The binder, a nanobody, covered a largely helical surface of phosphoenolpyruvate--glycerone phosphotransferase. The helices presented leucine, isoleucine and valine side chains interspersed with polar residues, and adjoining loops completed the site.

Target sequence: MVGLLIVSHSRKAAEGIFELAVQMAGKDHRIVAVGGMEDGSIGTDAIRICQGIKEANDGDGVVILADLGSGILSSQVAIDLLEEDIEVVIADAPILEGAVGAAVQAAIGGTLKEVAEAAEEAKQLSKLM

Starting binder sequence: QVQLVESGGGLVQAGGSLRLSCAASGFTSSIAEMAWFRRAPGKEREFVAAIYWGSGNTFYTDSVKGRFTISRDHAKNTVSLQMNSLRPEDTAVYYCAAATDDPGSGLYGVYWGQGTRVTVSA

Backbone model:
């Protein structure tokens, strides 16, 4: 199963998005939330992201969704620090809607590419039509 | 206009030192994080060092720990990389990256410099 890693500057935001993603994925999910710094302050932490990648991985790769620019850069740093041979993709997507779309696709057995694409489709989601 | 300009690259003998600098301009809000990456001939880009702008926390790839030091200068909006005990394997184009977390100003994402070449001769 493709893993999903939710990266946010805020622990509470990451956990809240995790709750919604798990609601859509069901009980057999590979979703991990990484939010904030080790000391609990607002920010991103490449070491914690690296640990989250390893936790989310089930052998089929991991898709990362991040909230802001330093979440992207810290995720890239974490991927490059990763010693294990894990395939990781950072989805260019809105973090909440992309996490929900990715979780659904992973739950139905999507490939790494398909899960990442499902996340990225959220960029075109209209809520007011 | 956002710009990242690297300087300080050049030719140096093994065991020597260089100091790279990256000047950030055009940012209307705080930078959240800056990093150095490098691309050696025939290889993919790899992470070298990062610094969180607020906390000053630093991260290094294993091959440079103890030899390279990343630092920041808030007044000049610059990040530097002090490279000591250089090896031929450190030969690469070094790229500066900066991340901003301010969608309100339109500065949202990761920005890259054009790179500065470092050549370490045996």
């Amino acid at each position: 199963m493709v893993g999903l890693l939710i990266v946010s500057h805020s622990r509470k935001a990451a956990e809240g998005i995790f709750e919604l993603a798990v609601q859509m994925a069901g009980k057999d999910h590979r979703i991990v939330a990484v939010g904030g710094m080790e000391d609990g302050s607002i920010g991103t932490d490449a070491i914690r992201i690296c640990q989250g990648i390893k936790e989310a991985n089930d052998g089929d790769g991991v898709v990362i969704l991040a909230d802001l620019g330093s979440g992207i850069l810290s995720s890239q740093v974490a991927i490059d620090l990763l010693e294990e041979d894990i395939e990781v993709v950072i989805a260019d997507a809105p973090i909440l809607e992309g996490a929900v779309g990715a979780a659904v696709q992973a739950a139905i057995g999507g490939t790494l590419k398909e899960v990442a694409e499902a996340a990225e489709e959220a960029k075109q989601l209209s809520k007011l039509m | 206009q956002v710009q990242l300009v690297e300087s300080g690259g050049g030719l140096v003998q093994a065991g020597g030192s260089l100091r790279l600098s990256c000047a950030a301009s055009g940012f209307t809000s705080s930078i959240a994080e800056m990093a150095w990456f490098r691309r050696a001939p025939g290889k993919e880009r790899e992470f070298v060092a990062a610094i969180y702008w607020g906390s000053g926390n630093t991260f290094y790839t294993d091959s440079v720990k103890g030899r390279f030091t990343i630092s920041r200068d808030h007044a000049k909006n610059t990040v530097s990389l002090q490279m000591n005990s250089l090896r031929p394997e450190d030969t690469a184009v070094y790229y500066c990256a900066a991340a901003t977390d301010d969608p309100g100003s339109g500065l949202y994402g990761v920005y890259w410099g054009q790179g500065t070449r470092v050549t370490v001769s045996a």

Nothing reported here was measured; every structure and every effect on binding was predicted. Each variant was built on, and compared with, the best design up to that point, termed the baseline.

The first substitution, F59->L, replaced a phenylalanine in the binder's CDR2 that rested against target I47. After it, the binder was predicted to hold the target more tightly than the starting design did. Leucine contacted target I47 and L81, but the L81 contact came and went in later designs and did not clearly explain the gain. The smaller aliphatic side chain may simply have fitted better. L59 entered the baseline.

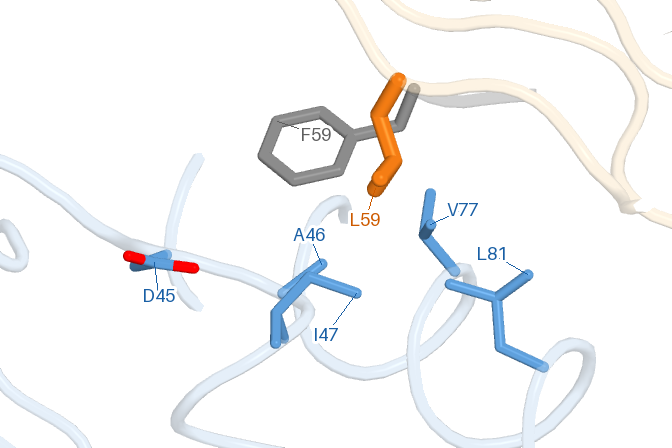
F59->L, with the old side chain in gray, the new one in orange, and target residues including I47, V77 and L81 in blue. Throughout, dashed lines are the polar contacts of just the one model drawn; the discussion ignores those that don't recur across predictions.

In CDR1, E33->I replaced a glutamate that lay against target L73 and hydrogen-bonded to target S74. This variant was expected to bind more strongly. Isoleucine gave up the hydrogen bond and packed against target S70 and L73, while binder A97 gained contact with target L73 and binder A99 with target G69. Burying a carboxylate beside a leucine probably cost more than the hydrogen bond returned. I33 was carried forward.

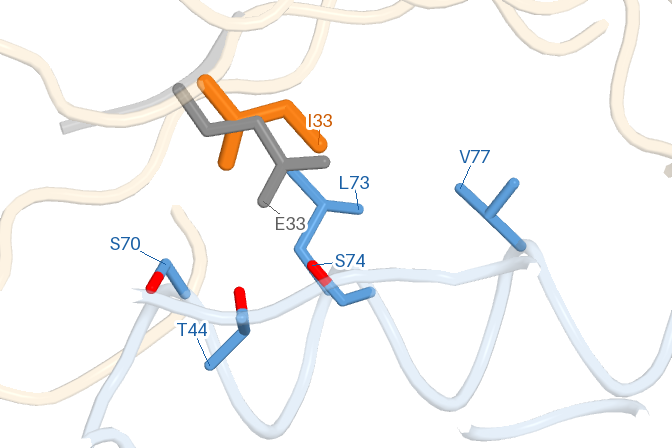
E33->I beside target S70, L73 and S74.

N57->S altered a CDR2 residue that had no persistent contact with the target. The substitution made no appreciable difference to predicted binding. Serine also stayed clear of the target, which likely explained the tolerance, although binder P103 picked up a contact with target L68. The baseline kept N57.

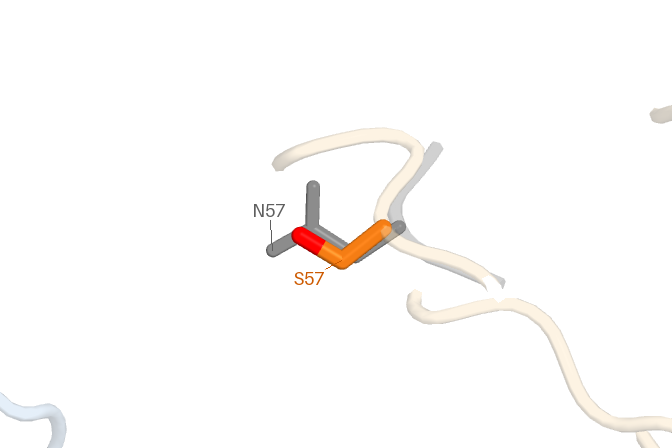
N57->S, with no target residue near enough to be drawn.

In CDR3, A99->Q enlarged an alanine that sat against target G69, S70 and L73. The modelled grip on the target loosened. Glutamine retained those contacts and added hydrogen bonds to the backbone of target G69 and L73, so the contacts alone did not explain the loss. A long polar side chain may have been costly to accommodate so close to the helix. The substitution was discarded.

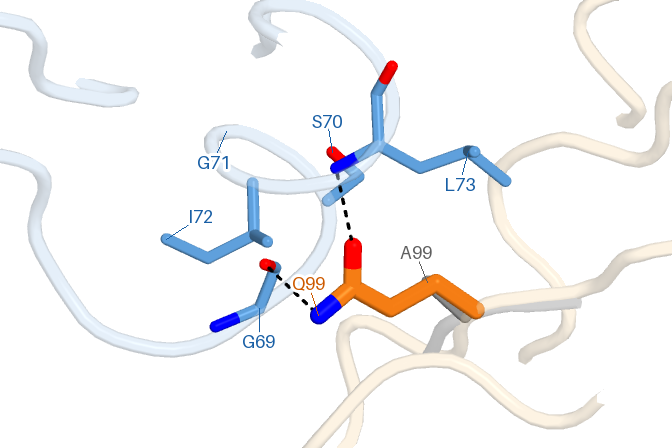
A99->Q beside target G69, S70 and L73.

A99->Q was then combined with Y108->Q and V110->S, also in CDR3. Alongside the alanine's contacts, binder Y108 had leaned on target L68 and shared a backbone hydrogen bond with target G69, and binder V110 had covered target I72 and L73. After these substitutions, the binder was predicted to hold on far more loosely than the baseline did. It could not be placed reliably on the target, so no new contacts could be assigned. Loss of nonpolar packing plausibly compounded the cost of Q99, and the baseline stood.

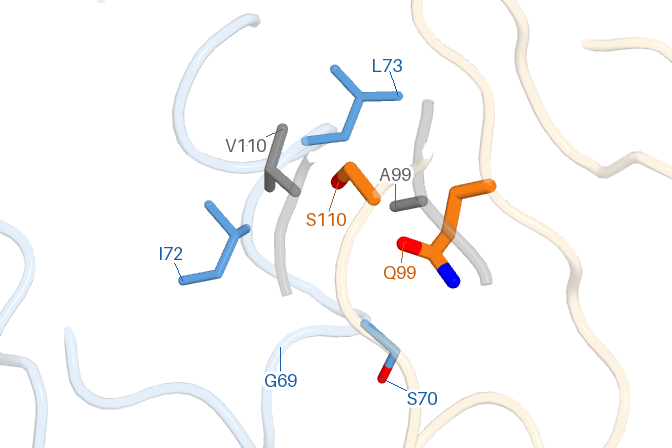
A99->Q and V110->S with target G69, S70, I72 and L73.

A32->S added a hydroxyl to a CDR1 residue that only grazed target S70. The variant was expected to bind about as strongly as the baseline. Serine made the same marginal contact, suggesting that its hydroxyl found no useful partner. It was not adopted in this round.

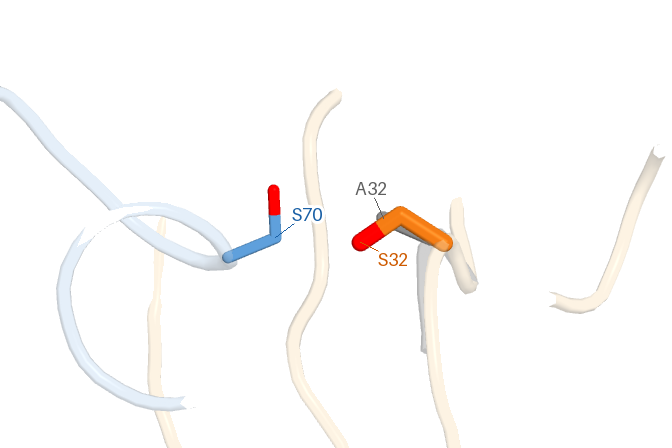
A32->S near target S70.

I33->V shortened the binder isoleucine that lay against target S70 and L73. This left computed binding essentially unchanged. Valine reached the same residues, so a branched nonpolar side chain appeared to matter more than its exact length. The baseline retained I33.

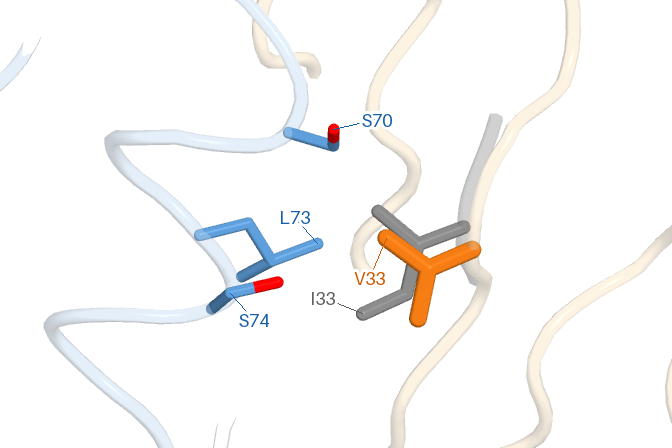
I33->V beside target S70, L73 and S74.

Another CDR3 variant combined A98->I, A99->N and D101->L. Binder A98 had brushed target L73, binder A99 had rested on target G69, S70 and L73, and binder D101 had hydrogen-bonded to target H9 and to both the side chain and backbone of target S70. The predicted grip loosened sharply, and no dependable bound arrangement emerged. A leucine side chain cannot reproduce the hydrogen bonds of aspartate, and the larger residues at 98 and 99 may have crowded the loop, but the effects could not be separated. None was retained.

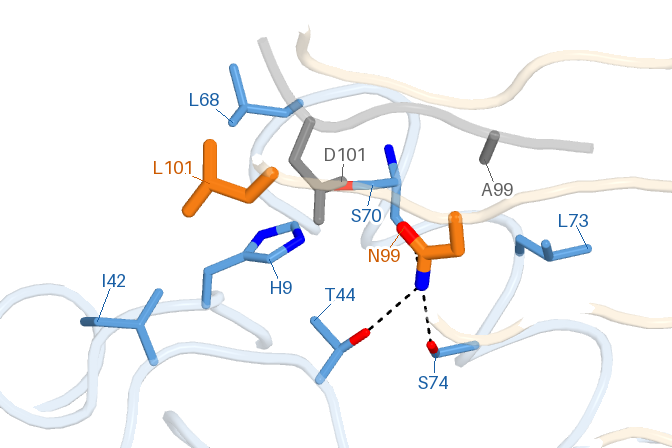
A99->N and D101->L with target H9, L68, S70 and L73.

L59->R, A97->N and V110->I together altered CDR2 and CDR3. Binder L59 had contacted target I47 and L81, binder A97 target L73, and binder V110 target I72 and L73. After the changes, the modelled hold on the target was much weaker than that of the baseline. Arginine kept the leucine's contacts and formed a salt bridge with target D45, asparagine stayed against target L73, and isoleucine touched target G69 and I72 but no longer L73. Placing polar groups on nonpolar surface and disturbing the packing around target L73 may have outweighed the salt bridge, though no single substitution could be blamed. The variant was dropped.

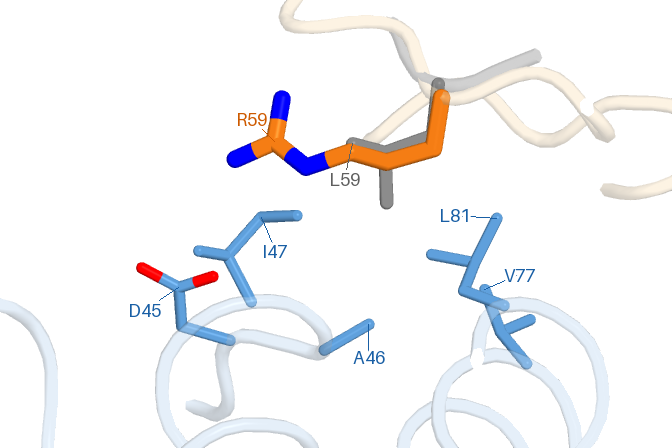
L59->R beside target D45, I47 and L81.

Y108->R replaced the CDR3 tyrosine that lay on target L68 and formed a backbone hydrogen bond with target G69. This variant was expected to bind less strongly. Arginine kept neither interaction and only skimmed target G69, while binder L107 came into contact with target L68. The aromatic ring had probably helped to seat the loop for backbone pairing. Y108 remained in the baseline.

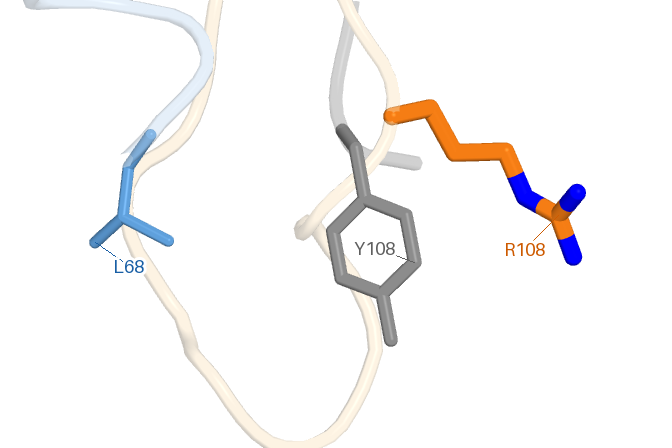
Y108->R near target L68.

In CDR2, A50->F put an aromatic ring in place of a methyl group that lightly touched target V77. The substitution made predicted binding much worse. Phenylalanine packed against target V77, but binder Y52 lost its hydrogen bond to target S74 and gained one to the backbone of target T44. The added bulk seemed to have displaced a useful neighbour, and A50 was kept.

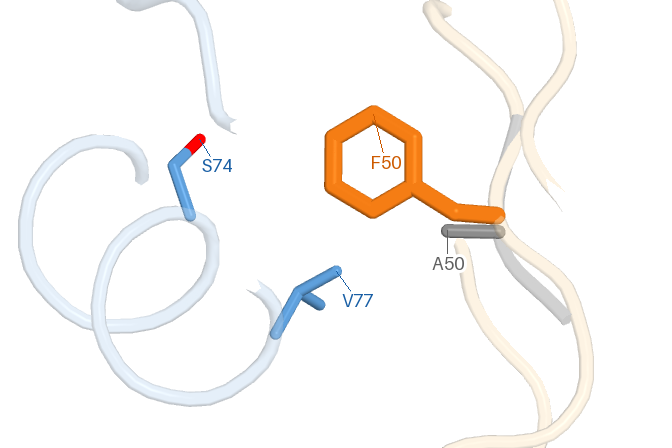
A50->F beside target S74 and V77.

Y52->R changed that CDR2 tyrosine itself, which rested on target T44 and hydrogen-bonded to target S74 and the backbone of target A46. The computed grip loosened greatly. Arginine instead contacted target M37 and bonded to the backbone of target T44, and binder A97 lost touch with target L73. A flexible, charged side chain apparently could not stand in for a rigid ring holding a hydroxyl between its partners. The baseline was unchanged.

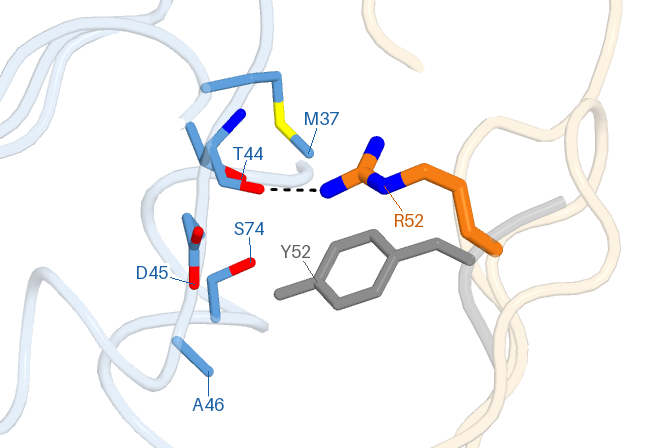
Y52->R with target M37, T44, A46 and S74.

A32->G was combined with I33->E and L59->F, both returns to the starting residues. Binder A32 had been at the margin of target S70, binder I33 against target S70 and L73, and binder L59 against target I47 and L81. After these substitutions, the binder was predicted to hold on far more loosely than the baseline did. Glycine and phenylalanine kept their predecessors' contacts, while glutamate lay on target L73 and hydrogen-bonded to the side chain and backbone of target S74. Target L73 gained contact with binder A35 and lost it with binder A97, and binder Y52 reached target D45. The loss was consistent with undoing the earlier gains, although glycine may also have contributed by making CDR1 more flexible. The variant was set aside.

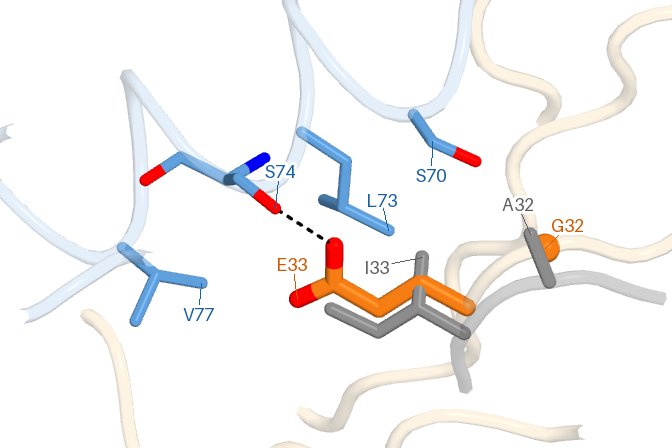
I33->E and A32->G with target S70, L73 and S74.

A32->S, A99->G and S105->R were introduced together in CDR1 and CDR3. Binder A32 had grazed target S70, binder A99 had sat against target G69, S70 and L73, and binder S105 had made no lasting contact. The variant was expected to bind more strongly. The new residues themselves touched little: S32 and G99 only brushed the alanines' former partners, and R105 found no stable partner. Nearby, however, binder T100 and D101 gained hydrogen bonds to the backbone of target G69, and binder P103 settled against target L68. Glycine may have let CDR3 lie closer to the start of the helix, which would agree with the penalty for glutamine at 99. A32->S alone had been neutral, but neither of the other substitutions was tested singly, so the credit could not be assigned. All three entered the baseline.

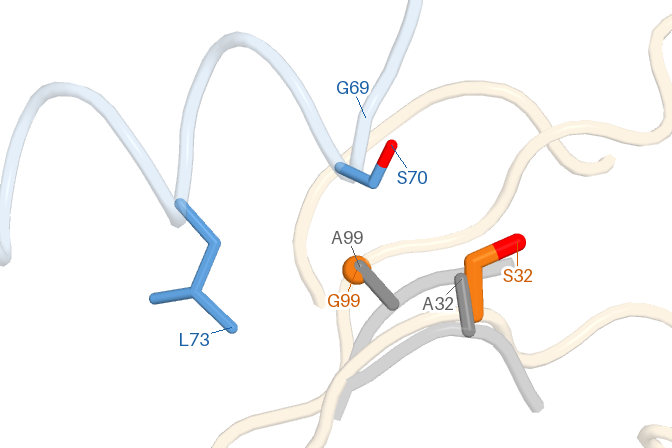
A99->G and A32->S with target G69, S70 and L73.

Y52->F removed the hydroxyl from the binder tyrosine that rested on target T44 and bonded to target S74 and the backbone of target A46. The modelled grip loosened. Phenylalanine made neither hydrogen bond and only glanced against target T44 and S74. Together with the arginine variant, this suggested that the site rewarded a precisely placed hydroxyl and that a ring alone was insufficient. Y52 was retained.

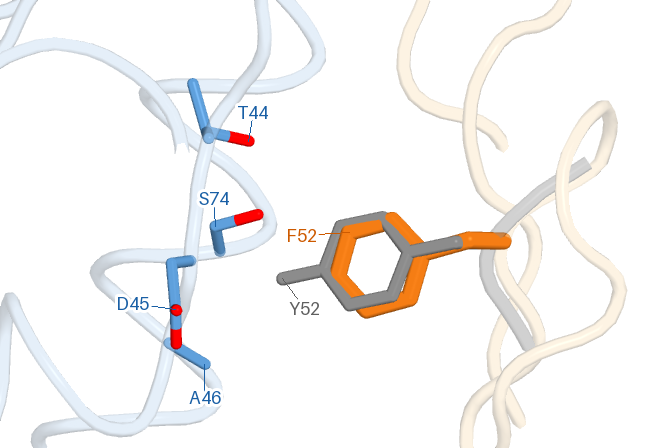
Y52->F beside target T44, A46 and S74.

The best design overall carried A32->S, E33->I, F59->L, A99->G and S105->R. It was predicted to bind far better than the starting nanobody, and its interface was modelled with confidence.

Final binder sequence: QVQLVESGGGLVQAGGSLRLSCAASGFTSSISIMAWFRRAPGKEREFVAAIYWGSGNTLYTDSVKGRFTISRDHAKNTVSLQMNSLRPEDTAVYYCAAGTDDPGRGLYGVYWGQGTRVTVSA

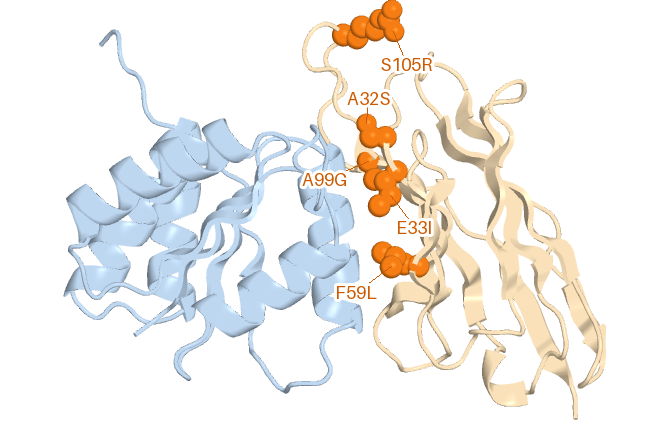
The whole final complex, with the target in pale blue, the binder in pale orange and the side chains that differ from the start as orange spheres.

Taken together, the predictions favored nonpolar cover for the target's helical surface around L73, supplied by binder I33, F37, A97 and V110. Binder position 33 did best with isoleucine or valine, and position 59, facing target I47, did better with leucine than with phenylalanine. Binder F47 covered target V77, D80 and L81, and binder D62 lay near the like-charged target E83, but these framework positions, like F37, were never varied.

Around that nonpolar centre, the predictions favored tyrosine at binder position 52, bonding to target A46 and S74, and tyrosine over arginine at 108, where the binder backbone paired with target G69. They were also consistent with a need for a very small residue at binder position 99 and for aspartate at 101, facing target H9, G69 and S70, although the aspartate was changed only in combination. They disfavored bulk at binder positions 50 and 99, a carboxylate at 33, and arginine in place of either tyrosine. Added hydrogen bonds or a salt bridge did not ensure stronger predicted binding, which seemed to depend more on side chains whose size and polarity matched the surface beneath them.